# Nanobody mutations against a DUF1659 domain-containing protein

The target is a DUF1659 domain-containing protein from Selenomonas.

Target sequence: MAKKSEQATKLVLKVVTGQKADGTLSTAQRAFAGMNPALADEDILSIGTKLGALQRYEIAAVGRTDSAQIVAE

Starting nanobody, numbered sequentially along the chain: QVQLVESGGGLVQPGGSLRLSCAASGFTVDDDVMAWFRQAPGKEREGVSWLISKYGWRTYVDSVKDRFTISRHNANNTVYLQMNMLKPEDTAIYYCAALEEIVRGGRRRLTNYWGQGTQVTVSS

Co-folded model of the target and the binder:
């Protein structure tokens, strides 16, 4: 059987930082490490929404990045 | 009548330590986001550390990782920032911030609060 090892989860906020000369949006990403990998996507969205409220840019997206090694049991 | 009051700033030599306190009144710090931000002269205010007690979650900006520790004491409704191995580039006004979630009639509203700031100066 196989298991995940060394799991890491980051919450990623994509924020709108401005508008480019051609009318498209400028964006940036902010990553918050150390999230519990077992958190449901609903929890990630709730946390990201709250973190977004503590900064001035409009939130374009809340996401997550997960990484792990796959090892034998 | 939510209030955040920072204290513990001061002048310290490089390599020194300070502990900042953020006393909160008018809400609990358990379920909400508590954070420390800082603003150095001529720079934008930047996030330093975040805490959500409900999820046991805390994190730090890379530049202070392993040197700063955010913690909470429920008994006095206070959040702390322990700052070790201080460097001149840590010189800034440090602000406590809180996000309060208010639920009324099944609807959620987020309100943020900021303290007045406490000066930390690391002289070299």
């Amino acid at each position: 059987m196989a298991k995940k090892s060394e799991q890491a989860t980051k919450l990623v906020l994509k924020v709108v930082t401005g508008q480019k000369a051609d009318g498209t949006l400028s964006t940036a990403q902010r990553a918050f490490a150390g999230m519990n990998p077992a958190l449901a996507d609903e929890d990630i969205l709730s946390i990201g929404t709250k973190l977004g409220a503590l900064q001035r840019y409009e939130i374009a997206a809340v996401g997550r990045t997960d990484s792990a090694q796959i090892v034998a049991e | 009548q939510v209030q955040l009051v920072e204290s513990g700033g001061g002048l310290v030599q490089p390599g020194g330590s300070l502990r900042l306190s953020c006393a909160a009144s008018g809400f609990t710090v358990d379920d909400d986001v508590m954070a420390w931000f800082r603003q150095a002269p001529g720079k934008e205010r930047e996030g330093v550390s975040w805490l959500i007690s409900k999820y046991g979650w805390r994190t730090y900006v890379d530049s202070v990782k392993d040197r700063f520790t955010i913690s909470r004491h429920n008994a006095n409704n206070t959040v702390y920032l322990q700052m070790n191995m201080l460097k001149p580039e840590d010189t800034a006004i440090y602000y406590c911030a809180a996000l309060e979630e208010i639920v009324r009639g099944g609807r959620r509203r987020l309100t943020n609060y900021w303290g007045q700031g406490t000066q930390v100066t690391v002289s070299s």

All structures and binding effects described here are computed predictions, not measurements.

## Candidate 1: Y55->H

Y55->H counts as a predicted loss for binding against the template, the best design so far and here the starting nanobody. In CDR2, Y55 lies against the target's L39, D43 and I47. Histidine keeps L39 and I47 but loses D43, suggesting that its smaller ring covers too little of the patch. A new salt bridge from the binder's D32 to target K50 does not compensate.

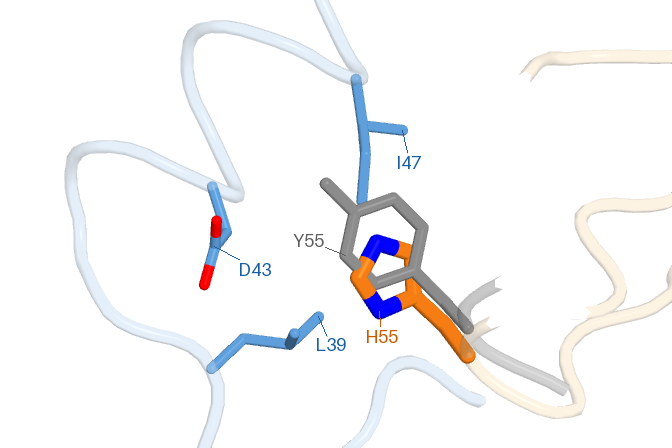
Y55->H beside target L39, D43 and I47, with the old side chain gray, the new one orange and the target's residues blue. In every panel, a dashed line is a polar contact in that particular model; the discussion ignores those that don't recur across predictions.

## Candidate 2: D32->E and W57->Y

With D32->E and W57->Y, the modelled interface is worse than the template's. D32 in CDR1 has no stable contact, whereas W57 in CDR2 covers the target's F32, G34, M35 and L51 and hydrogen-bonds to the backbone of A33 and G34. The mutant cannot be placed reliably, so neither mutation can be singled out.

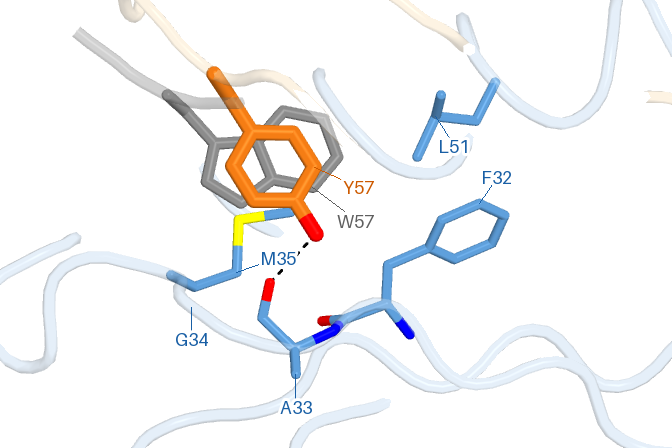
W57->Y with target F32, A33, G34, M35 and L51.

## Candidate 3: R58->I and N112->A

Predicted binding improves under R58->I and N112->A, and this candidate becomes the template. Position 58 in CDR2 makes no lasting contact as either residue. In CDR3, N112 gives up a hydrogen bond to the backbone of target A53, and alanine only grazes A53 and L54. That bond appears dispensable, but the contacts explain neither the gain nor which mutation supplies it.

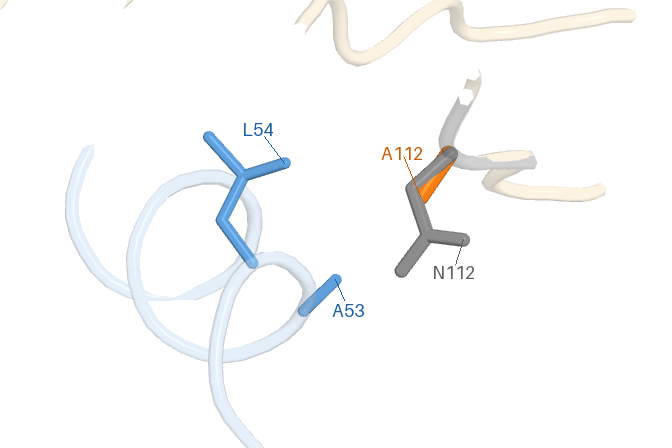
N112->A beside target A53 and L54.

## Candidate 4: D32->E and W57->Y

The model indicates that D32->E and W57->Y weaken the new template's interface. Position 32 stays out of steady contact. Y57 keeps the backbone hydrogen bond to target A33 and packs along target residues 32 to 35, but loses L51. Elsewhere in the binder, I52 gains target L51, V33 loses it, and D31 loses a backbone hydrogen bond to target K50. Tryptophan's larger ring may be needed to span this surface, although the pairing leaves that uncertain.

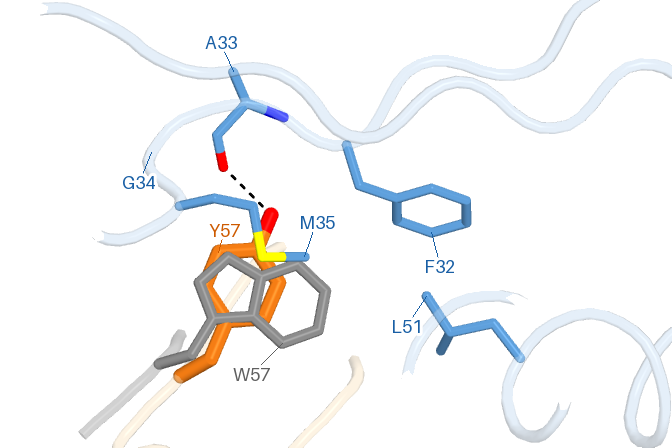
W57->Y with target F32, A33, G34, M35 and L51.

## Candidate 5: Y55->R

Y55->R is a large predicted loss for binding. In this template, Y55 packs against the target's L39, D43 and I47 and also hydrogen-bonds to D43. Arginine might in principle pair with that aspartate, yet it holds no steady contact, though the binder's D32 gains a salt bridge to target K50. A flexible, charged chain seems a poor substitute for a ring on this partly hydrophobic patch.

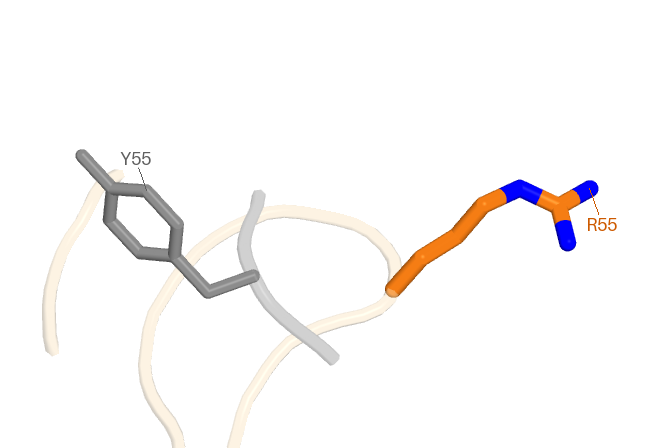
Y55->R, with the old binder laid onto the new pose and no target residue close enough to draw.

## Candidate 6: L99->V

L99->V gives a better predicted interface than the template's and is carried forward. Valine at this CDR3 position retains leucine's contacts with the target's K50, A53 and L54. Meanwhile, the binder's framework residue W114 gains contact with target L54 as V33 in CDR1 loses it. The shorter side chain plausibly lets the target helix settle against the tryptophan.

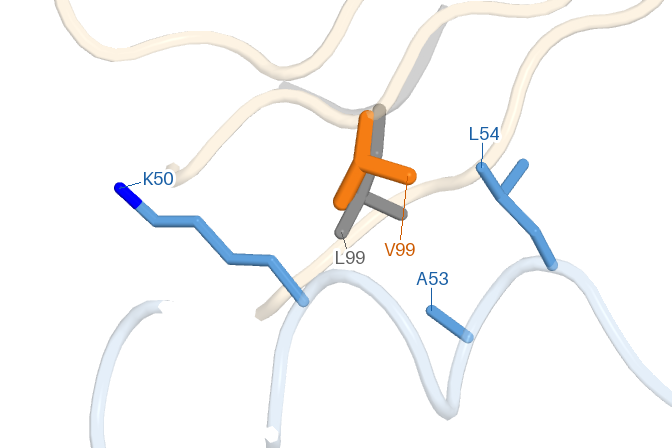
L99->V against target K50, A53 and L54.

## Candidate 7: T59->A

Predicted binding is essentially preserved under T59->A, and the template stays unchanged. T59 in CDR2 hydrogen-bonds to the backbone of target A33. Alanine loses this bond, and the salt bridge from the binder's D31 to target K50 also disappears. Neither appears essential in this setting.

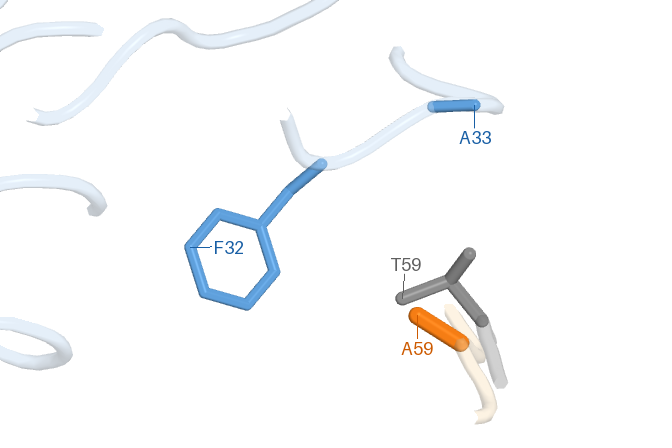
T59->A near target F32 and A33.

## Candidate 8: V99->Y

In the model, V99->Y severely weakens the interface. Valine nestles against the target's K50, A53 and L54, but with tyrosine no dependable binding pose emerges. A site that prefers valine to leucine probably lacks room for an aromatic ring.

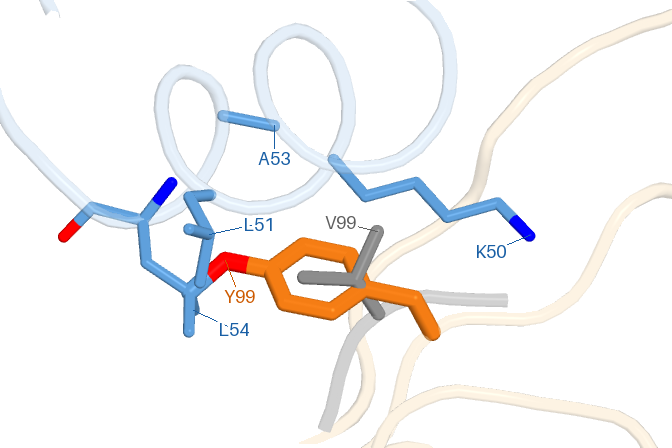
V99->Y with target K50, L51, A53 and L54.

## Candidate 9: A97->L and L110->Y

Together, A97->L and L110->Y rate as a predicted setback for binding. Both lie in CDR3. Leucine turns A97's slight touch on target L54 into real packing, while Y110 keeps the contacts of L110 with target T49 and K50. However, the binder's W114 loses L54. Added bulk at 97 may displace it, though the two mutations cannot be separated here.

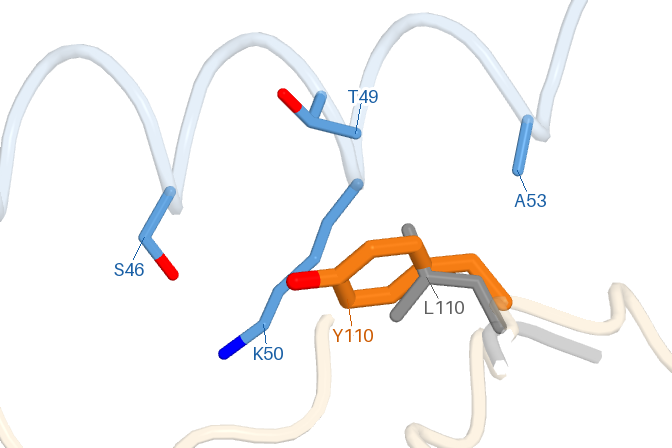
L110->Y beside target S46, T49, K50 and A53.

## Candidate 10: V99->W

The predicted interface for V99->W is far worse than the template's. Valine's fit against the target's K50, A53 and L54 gives way to a complex that cannot be modelled with confidence. As with tyrosine, crowding against the helix is the likely cause.

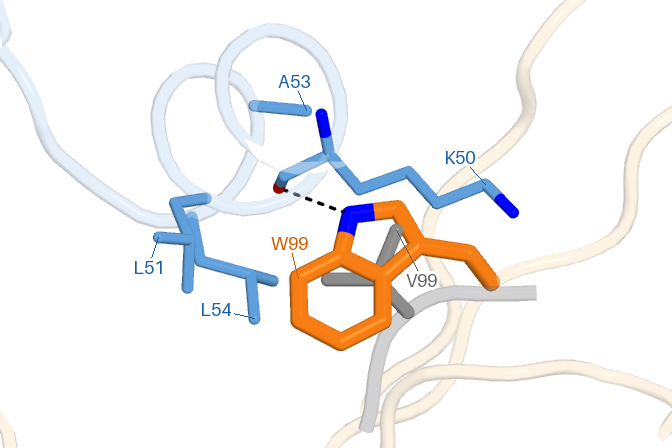
V99->W with target K50, L51, A53 and L54.

## Candidate 11: W57->Y and A112->V

Binding is expected to be impaired under W57->Y and A112->V. Y57 again keeps its hydrogen bond to target A33 but loses L51. V112 packs against target A53, where alanine only brushes A53 and L54. The binder also loses D31's salt bridge to target K50, T59's hydrogen bond to A33 and W114's contact with L54. Either mutation could contribute, although every candidate carrying Y57 has fallen behind its template.

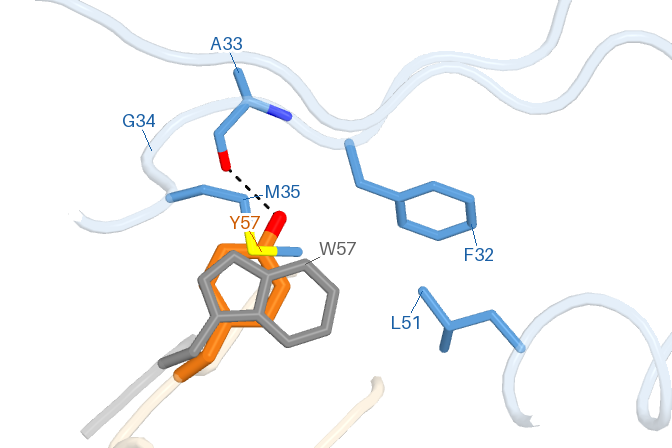
W57->Y with target F32, A33, G34, M35 and L51.

## Candidate 12: A97->E

According to the model, A97->E weakens the interface. Like alanine, glutamate only skims target L54, but the binder's W114 loses that leucine while V33 regains it. This reverses the exchange seen with L99->V and suggests that a larger residue at 97, here also charged, disturbs the packing around L54.

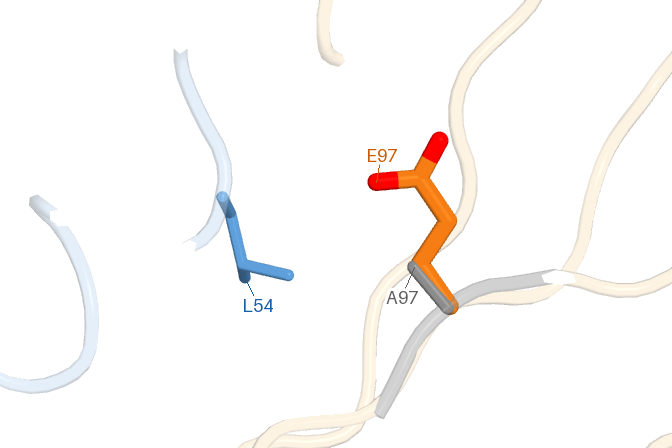
A97->E beside target L54.

## Candidate 13: D32->E

D32->E alone is a predicted win for binding and enters the template. Neither aspartate nor glutamate holds a steady target contact here, so the contacts leave the gain unexplained. The result points toward W57->Y as the liability in the earlier pairings, although those used different templates.

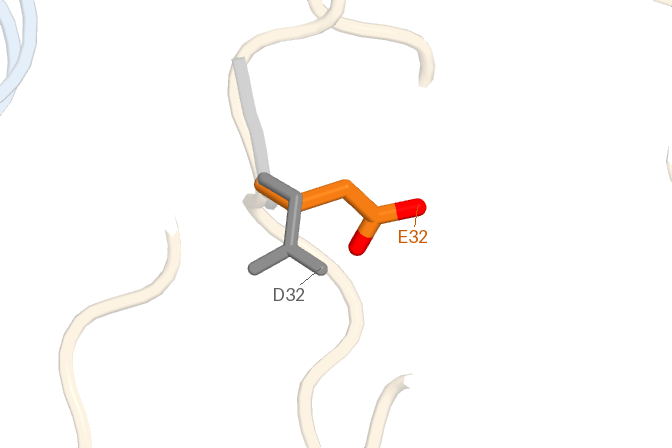
D32->E, with no target residue close enough to draw.

## Candidate 14: V33->R and Y55->R

With V33->R and Y55->R, the computed interface is much worse than the template's. The binder's V33 normally rests on target K50 and L51, and Y55 on L39, D43 and I47. The double mutant yields no trustworthy pose. A positive charge near target K50 may be unfavorable, but Y55->R is already very damaging alone, so the cost of V33->R is unknown.

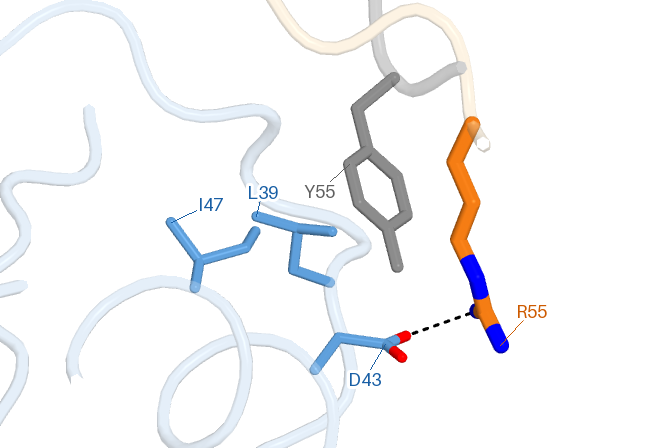
Y55->R with target L39, D43 and I47.

## Candidate 15: T59->R

Predicted binding is sharply impaired under T59->R. Threonine's hydrogen bond to the backbone of target A33 gives way to a glancing contact. Since alanine loses the same bond at little cost, arginine's bulk or charge is the more likely problem.

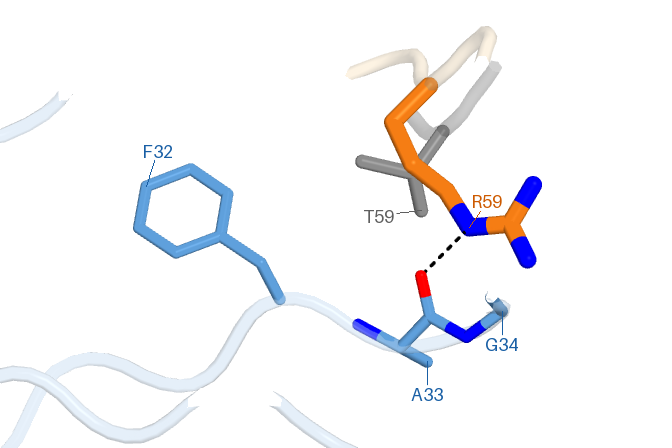
T59->R near target F32, A33 and G34.

## Candidate 16: Y55->F

The model has Y55->F weakening the interface. Phenylalanine retains the packing against target L39, D43 and I47, and the binder's E101 gains a salt bridge to target K50, so the contacts do not directly explain the decline. The missing hydroxyl may matter: it can hydrogen-bond to D43, although that bond appears in an earlier template and not in this one.

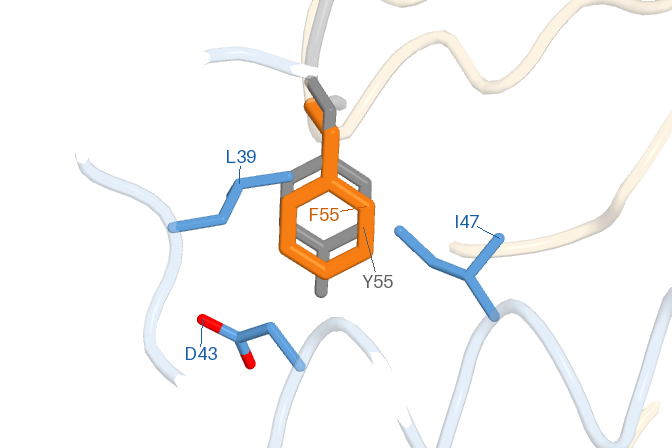
Y55->F against target L39, D43 and I47.

## Candidate 17: D31->N

D31->N counts as a predicted loss for binding. In CDR1, D31 holds target K50 through a salt bridge and a backbone hydrogen bond. Neutral asparagine keeps neither, and a new bridge from the binder's E101 to K50 does not make up the difference. Because T59->A tolerates losing the salt bridge, the cost may come from losing both interactions together.

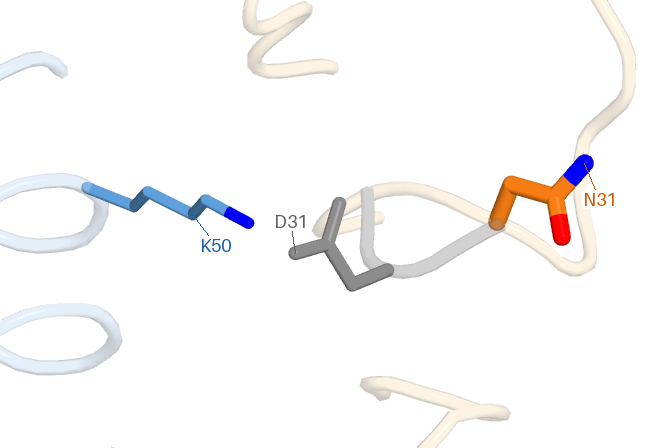
D31->N beside target K50.

## Candidate 18: L110->M

The predicted interface for L110->M is about equal to the template's, so leucine stays. Methionine makes the same contacts with target T49 and K50, suggesting that either aliphatic side chain can cover this part of the helix.

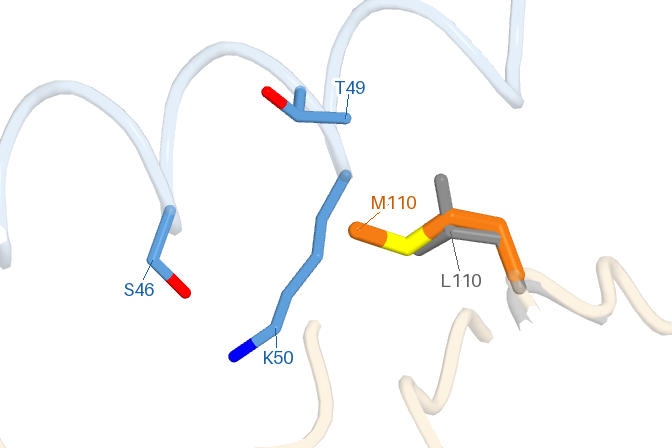
L110->M beside target S46, T49 and K50.

## The final design and what the target favors

The best design is candidate 13, which carries D32->E, R58->I, L99->V and N112->A. Its interface is modelled with confidence, and its predicted binding is far better than that of the starting nanobody.

Final sequence: QVQLVESGGGLVQPGGSLRLSCAASGFTVDDEVMAWFRQAPGKEREGVSWLISKYGWITYVDSVKDRFTISRHNANNTVYLQMNMLKPEDTAIYYCAAVEEIVRGGRRRLTAYWGQGTQVTVSS

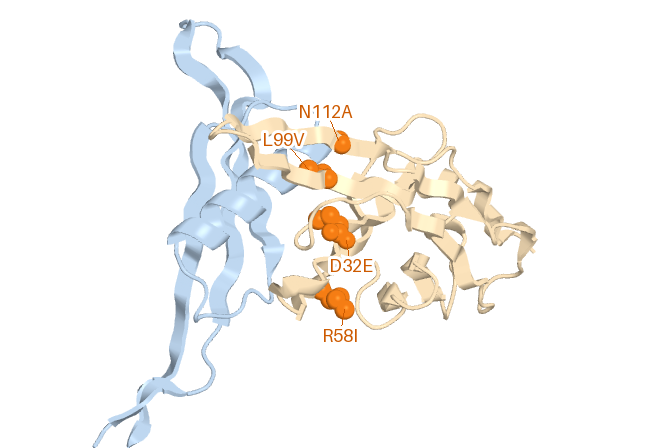
The final complex, with the target pale blue, the binder pale orange and the side chains that differ from the start as orange spheres.

The predictions favor aromatic side chains in CDR2: tyrosine at 55 over the target's L39, D43 and I47, and tryptophan at 57 spanning target F32, G34, M35 and L51. The binder's V33, W50 and I52 add hydrophobic contacts nearby. Around target L54, the preferred arrangement is compact valine at 99 and alanine at 97, which appears to leave room for the framework's F37 and W114. Position 110 accepts leucine or methionine.

Among polar contacts, the predictions favor aspartate at 31 facing target K50. The binder's E44 also pairs with target R56 and E101 hydrogen-bonds to target S46, though neither is tested by mutation. Glutamate at 32 and the I58 and A112 pair are favored without a clear explanation from contacts.

The modelled outcomes argue most strongly against aromatic rings at 99 and arginine at 55 or 59. They also disfavor histidine or phenylalanine at 55, asparagine at 31, glutamate at 97 and, on evidence from paired mutations only, tyrosine at 57 and leucine at 97.